Client: The target is a META domain-containing protein from Paracoccaceae: MRAVAVAVLLSLAGCTGAGAGPEGDWRVVELDGTAIAPADGVTLALADGQATGRSGCNRFTGGYALGSGFTFGPLAATRMACFGRAAELETLFNRVTGQVDGWRREDAALVLMAGARPVLRAVPAESR

The starting nanobody is: EVQLVESGGGLVQAGGSLRLSCVASGITIRNALMAWYRQPPGNERDWVATIYRSVEVYADSVKGRFTVSRDNAKNTLYLQMNSLEPEDTATYYCWDDGTDIWGQGTLVTVSS

Co-folded model of the target and the binder:
Amino acid sequence: MRAVAVAVLLSLAGCTGAGAGPEGDWRVVELDGTAIAPADGVTLALADGQATGRSGCNRFTGGYALGSGFTFGPLAATRMACFGRAAELETLFNRVTGQVDGWRREDAALVLMAGARPVLRAVPAESR
Amino acid sequence: EVQLVESGGGLVQAGGSLRLSCVASGITIRNALMAWYRQPPGNERDWVATIYRSVEVYADSVKGRFTVSRDNAKNTLYLQMNSLEPEDTATYYCWDDGTDIWGQGTLVTVSS
Repeated sequence: MRAVAVAVLLSLAGCTGAGAGPEGDWRVVELDGTAIAPADGVTLALADGQATGRSGCNRFTGGYALGSGFTFGPLAATRMACFGRAAELETLFNRVTGQVDGWRREDAALVLMAGARPVLRAVPAESR
Repeated sequence: EVQLVESGGGLVQAGGSLRLSCVASGITIRNALMAWYRQPPGNERDWVATIYRSVEVYADSVKGRFTVSRDNAKNTLYLQMNSLEPEDTATYYCWDDGTDIWGQGTLVTVSS
């Protein structure tokens, strides 16, 4: 990563959430204005062009691309029937990720953008 | 060892305000993801608010009325509760994501 060569220390895998780019292990805290509780377990890992995590009660996997912005490729998910809030969050997550075309950082948070609108906010995930 | 100790609960009239504290030891809260939860009598524990650095996120039921904050020098997490309603009656817990440790809780009773 040339933009952060000094701060990276060969750390393309850099500290979780400490790097300058969108890659890392993230805990989603907001989806398009909807607050996400820690117990909801919505997560997003971005590394080596692969996006993985939990969107509700299901796990997902797929690709992402960094060009002049950010785009998700198709996301494949496990097919458990989610109920209640988990179903709502899964629907919302899938809609939001389909809209993303950019990213920025706010302090240690990752913000994914749909145009000028922030649609996903995440903080670094801590290992458990 | 890690401990979280809540305080500041009590009896308050509807429309009133109360400030809860959660003093942490064994961890430094500056970069911790922490949350407040509450358990109404006879009900499941509900999420209230999350804080990570400058990021604050609130449950819809408390947004605009409650504010989470922290004082890094005192290693203390706060929950400022305004415009309290009887439905806010619960035992309030703080929680640290990194350790998965809960405090013992502090009871808030809001009378009508």

How does it sit?

Consultant: Every structure and outcome here is a computed prediction, not a measurement. Numbering runs sequentially along each chain, without an antibody scheme.

In the binder's CDR2 loop, Tyr52 lies against the target's Ala108, Val123 and Pro124. Arg53 forms a salt bridge with Asp107 and meets Ala108, Val55 rests on Val123, and Val57 covers Val29 and Ala35. The binder's framework Trp47 spans target Ala35 through Pro38. In CDR3, Trp95 meets Pro38, and Asp97 pairs with the target's Arg27 and Arg128.

Client: What does asparagine in place of the binder's Leu33 do?

Consultant: Predicted binding is far weaker. This CDR1 leucine grazes target Arg27, Pro38 and Val123, and with asparagine the binder cannot be placed reliably. A polar amide may suit that partly hydrophobic patch poorly.

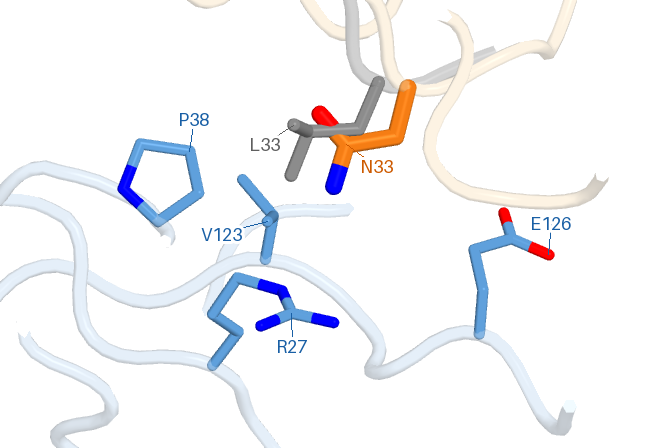
Asparagine (orange) in place of Leu33 (gray), with target Arg27, Pro38, Val123 and Glu126 (blue). Throughout, dashed lines are the polar contacts of just the one model drawn; the text follows the consensus of the predictions, so the two can differ.

Client: And glutamate in place of Asp100?

Consultant: That candidate ranks worse. The CDR3 aspartate has no lasting contact, while the longer glutamate forms a salt bridge with target Arg128. That gain leaves the decline unexplained.

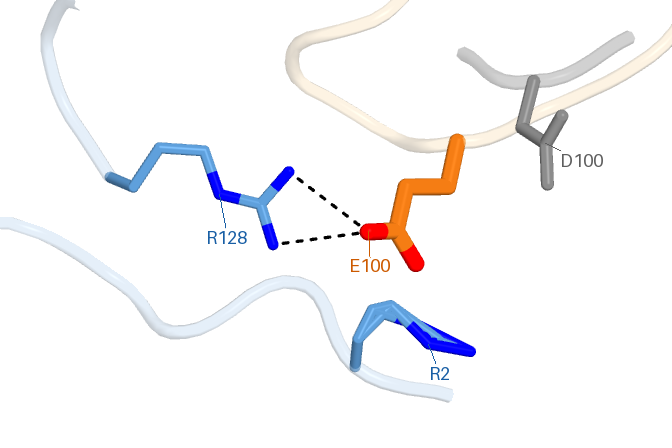
Glutamate in place of Asp100, with target Arg2 and Arg128.

Client: What about glutamate in place of Arg30, alanine in place of Arg53 and serine in place of Thr99?

Consultant: Together they weaken predicted binding. Ala53 loses the salt bridge to target Asp107 and only brushes Ala108. Binder positions 30 in CDR1 and 99 in CDR3 make no stable contact either way. The lost bridge is a plausible cause, but no mutation is isolated.

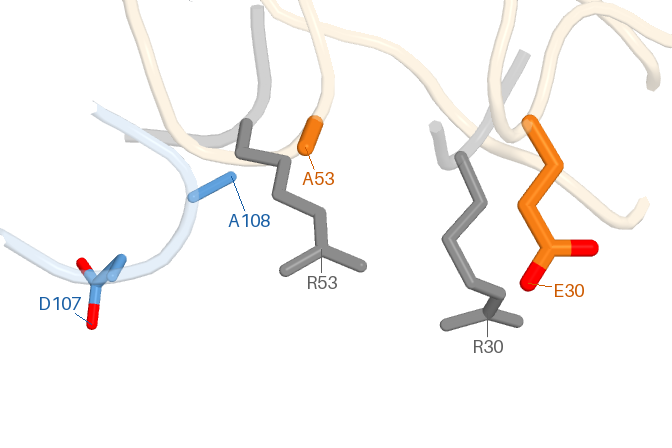
Alanine in place of Arg53 and glutamate in place of Arg30, with target Asp107 and Ala108.

Client: How about methionine in place of Tyr52, tyrosine in place of Val57 and lysine in place of Gly98?

Consultant: This ranks far worse. Tyr52 and Val57 supply much of CDR2's packing, and Gly98 in CDR3 skims target Ser127. The candidate has no dependable pose, so its contacts are unknown and the blame cannot be divided.

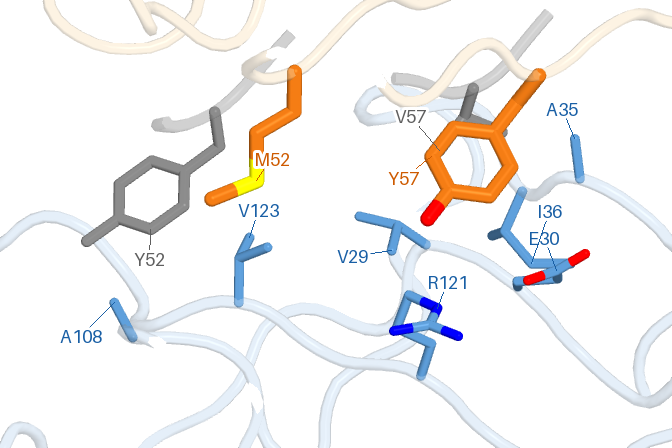
Tyrosine in place of Val57 and methionine in place of Tyr52, with target residues including Val29, Ala35, Ala108 and Val123.

Client: And leucine in place of Tyr52, alone?

Consultant: Predicted binding is much weaker. Tyrosine covers target Ala108, Val123 and Pro124, whereas leucine leaves the placement uncertain. Hydrophobicity alone seems insufficient, and the broad, flat ring may be what fits.

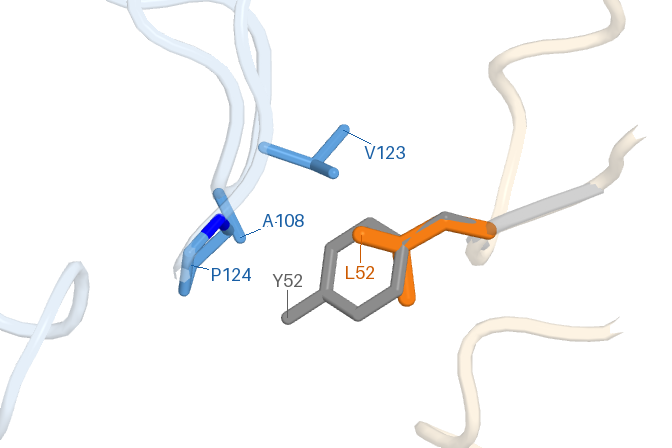
Leucine in place of Tyr52, laid onto the earlier pose, with target Ala108, Val123 and Pro124.

Client: What happens with leucine in place of Val55?

Consultant: It ranks worse. Firm contact with target Val123 gives way to glancing contacts with Val29, Arg121 and Val123. The compact valine probably fits these strands more closely.

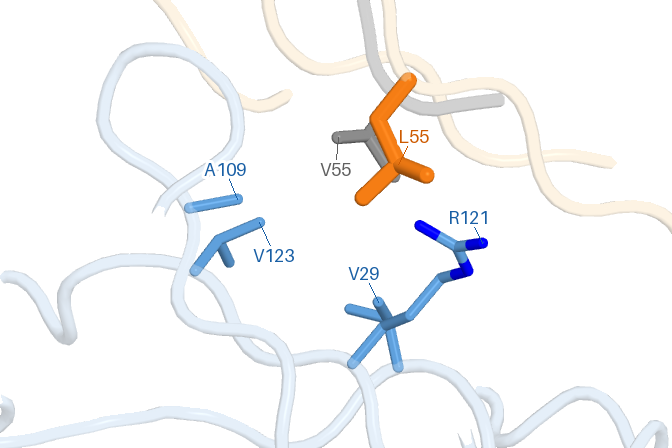
Leucine in place of Val55, with target Val29, Ala109, Arg121 and Val123.

Client: Glycine in place of Ser54?

Consultant: Binding is predicted to weaken. Both residues only graze target Asp107, so the contacts offer little explanation. Glycine might make CDR2 too flexible.

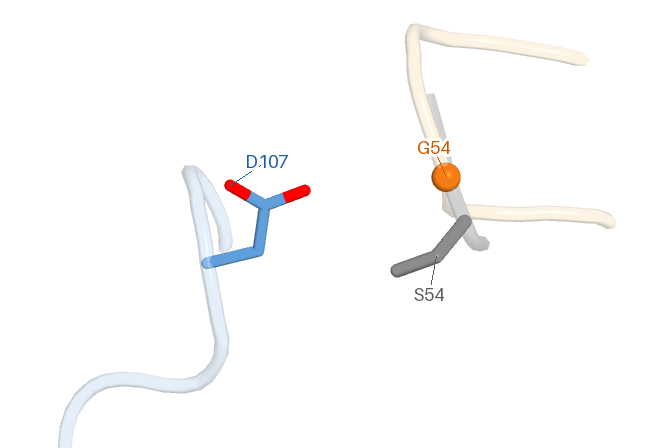
Glycine in place of Ser54, with target Asp107.

Client: What about valine in place of Ile29?

Consultant: It ranks about the same and is not kept. Neither residue at this CDR1 position engages the target consistently, though binder Ser54 gains a backbone hydrogen bond to target Asp107.

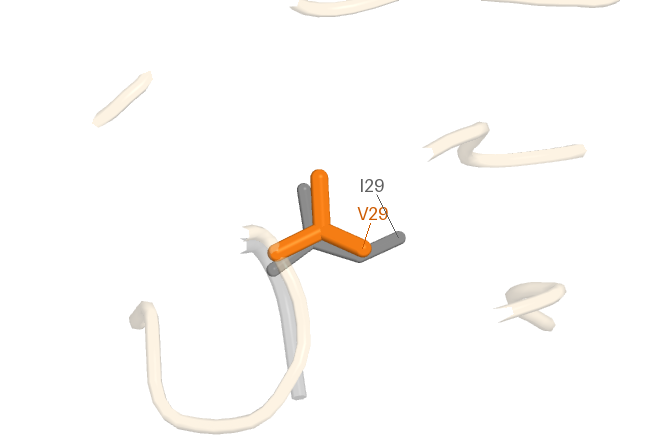
Valine in place of Ile29, with no target residue near enough to draw.

Client: And serine in place of Thr50?

Consultant: Predicted binding is weaker. Either CDR2 residue lightly touches target Pro38, so the contacts don't account for it. Threonine's extra methyl group may help support the local shape.

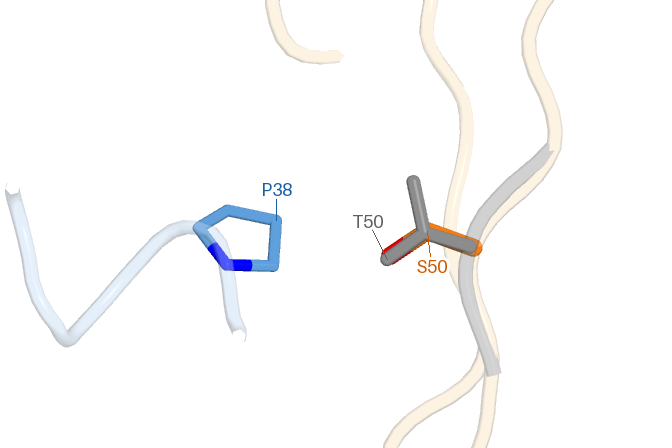
Serine in place of Thr50, with target Pro38.

Client: How does isoleucine in place of Glu56 fare?

Consultant: It ranks better and becomes the best design so far. Neither CDR2 residue holds a target contact, and binder Val57 loses its contact with target Ala35. The benefit may be indirect, perhaps from removing a charge or favoring an extended backbone.

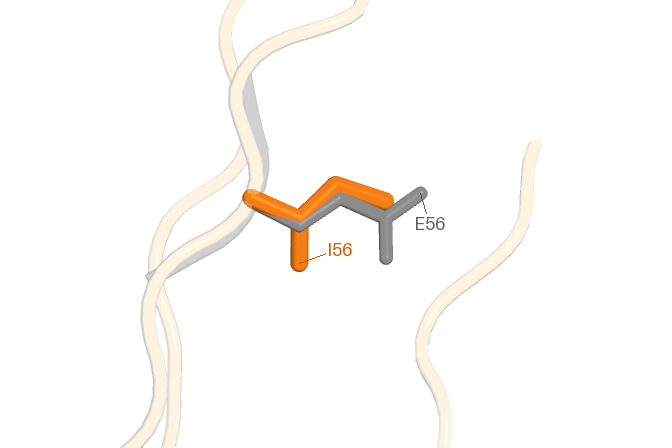
Isoleucine in place of Glu56, with no target residue near enough to draw.

Client: On that design, what about valine in place of Ile29, glutamate in place of Arg30 and valine in place of Leu33?

Consultant: Predicted binding is stronger, and all three CDR1 mutations carry forward. Leu33 leans on target Arg27 in the preceding design, while Val33 meets Val123, a natural hydrophobic partner. Binder Val57 regains Ala35, and Asp97 picks up a salt bridge and backbone hydrogen bond with Arg128, although Arg53 loses Ala108. Of the three, only position 33 contacts the target, but that does not establish it as the cause.

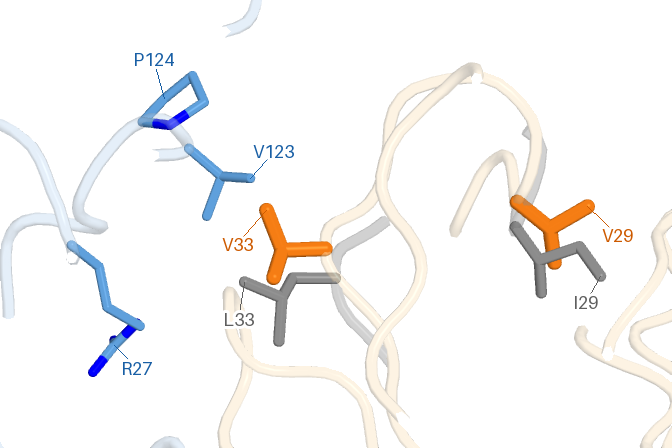
Valine in place of both Leu33 and Ile29, with target Arg27, Val123 and Pro124.

Client: What of threonine in place of Tyr52, arginine in place of Tyr58 and phenylalanine in place of Gly98?

Consultant: That ranks far below the best design so far. Tyr52's ring is gone, and no trustworthy pose emerges. Beforehand, Tyr58 in CDR2 only brushes target Ala35, and Gly98 brushes Glu126. Losing the ring could suffice, given the leucine result, but the other mutations may contribute.

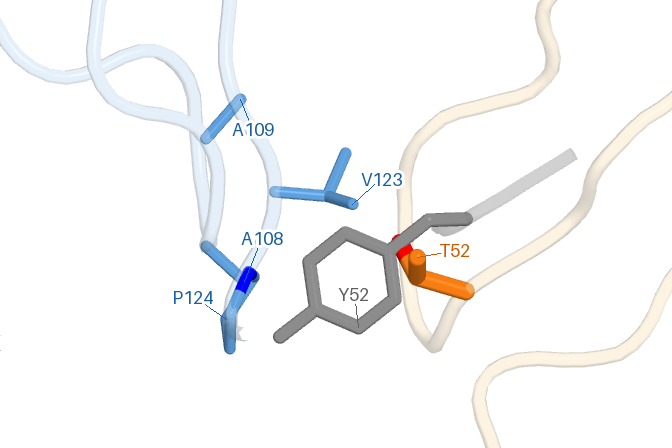
Threonine in place of Tyr52, with target Ala108, Ala109, Val123 and Pro124.

Client: And tyrosine in place of Arg53?

Consultant: This strengthens predicted binding and becomes the best design so far. The salt bridge with target Asp107 disappears, but tyrosine lies against both Asp107 and Ala108. Binder Val57 also trades target Ala35 for target Glu30. Covering the loop at Asp107 may matter more than pairing with its charge, which would also fit the poorer candidate containing Ala53.

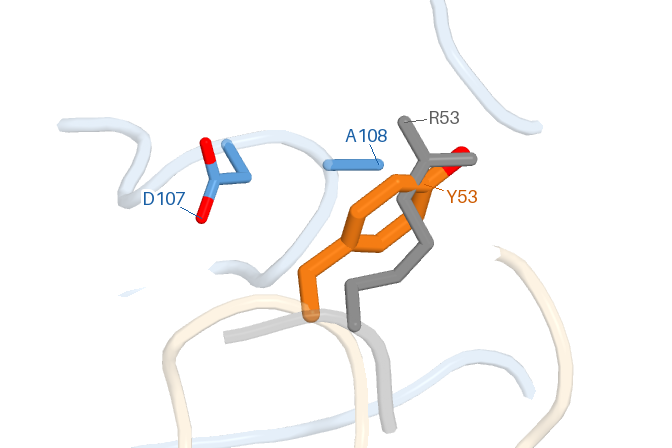
Tyrosine in place of Arg53, with target Asp107 and Ala108.

Client: What does serine in place of Tyr52 do?

Consultant: The candidate ranks far worse. Tyrosine by now covers target Ala108, Ala109, Val123 and Pro124, and with serine the binder finds no convincing position. A small side chain with a hydroxyl apparently cannot stand in for the ring.

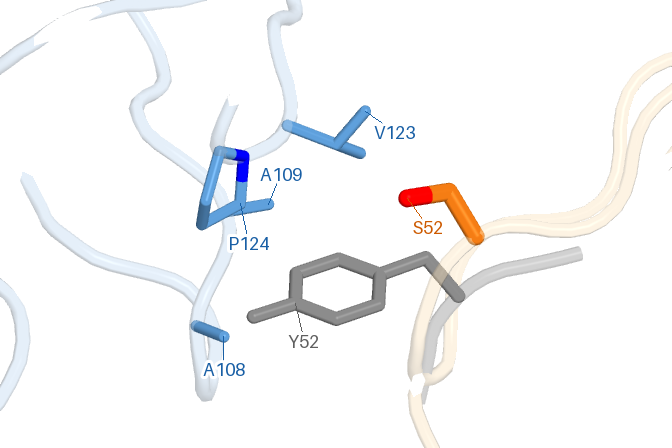
Serine in place of Tyr52, with target Ala108, Ala109, Val123 and Pro124.

Client: How about alanine in place of Asp97?

Consultant: Predicted binding is far weaker. Aspartate forms salt bridges with target Arg27 and Arg128, plus a backbone hydrogen bond to Arg128. Alanine merely grazes Arg27, and binder Asp100 loses its contact with Arg128 too. The negative charge probably anchors CDR3 to these arginines.

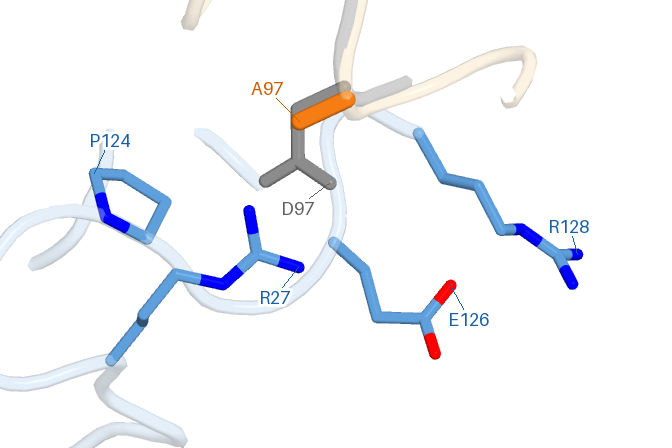
Alanine in place of Asp97, with target Arg27, Pro124, Glu126 and Arg128.

Client: And tryptophan in place of Asp97?

Consultant: It ranks much worse. Tryptophan presses against target Arg27, Val29 and Pro38, but the salt bridges and hydrogen bond vanish, the pose shifts, and binder Asp100 again loses Arg128. Bulk appears to be no substitute for charge here.

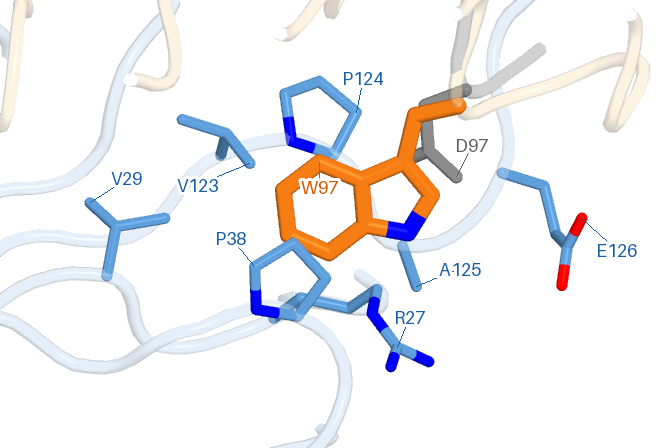
Tryptophan in place of Asp97, with target residues including Arg27, Val29 and Pro38.

Client: Which design is best overall?

Consultant: The one carrying Val29, Glu30, Val33, Tyr53 and Ile56, which ranks far better than the start and has a confidently predicted interface: EVQLVESGGGLVQAGGSLRLSCVASGITVENAVMAWYRQPPGNERDWVATIYYSVIVYADSVKGRFTVSRDNAKNTLYLQMNSLEPEDTATYYCWDDGTDIWGQGTLVTVSS

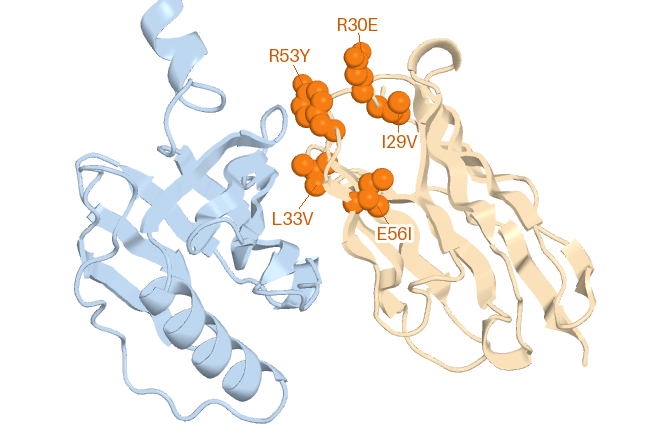
The final complex, with the target pale blue, the binder pale orange and the mutated side chains as orange spheres.

Client: What does this target want from a binder?

Consultant: The predictions most clearly favor tyrosine at binder position 52, over the target's Ala108, Ala109, Val123 and Pro124, and aspartate at 97, paired with Arg27 and Arg128. They prefer tyrosine to arginine at 53, beside Ser54, which hydrogen-bonds to target Asp107.

In the favored design, compact valines fill out the interface: 33 against target Val123, 55 against Arg121, and 57 against the target's Val29 and Glu30. Binder Trp47 and Trp95 cover the area around target Pro38, though no candidate tests them. Isoleucine is preferred to glutamate at 56, without a direct contact.

The predictions argue against losing the ring at 52 or the charge at 97, or putting asparagine at 33. Less strongly, they disfavor serine at 50, glycine at 54, leucine at 55 and glutamate at 100, even though that glutamate adds a salt bridge.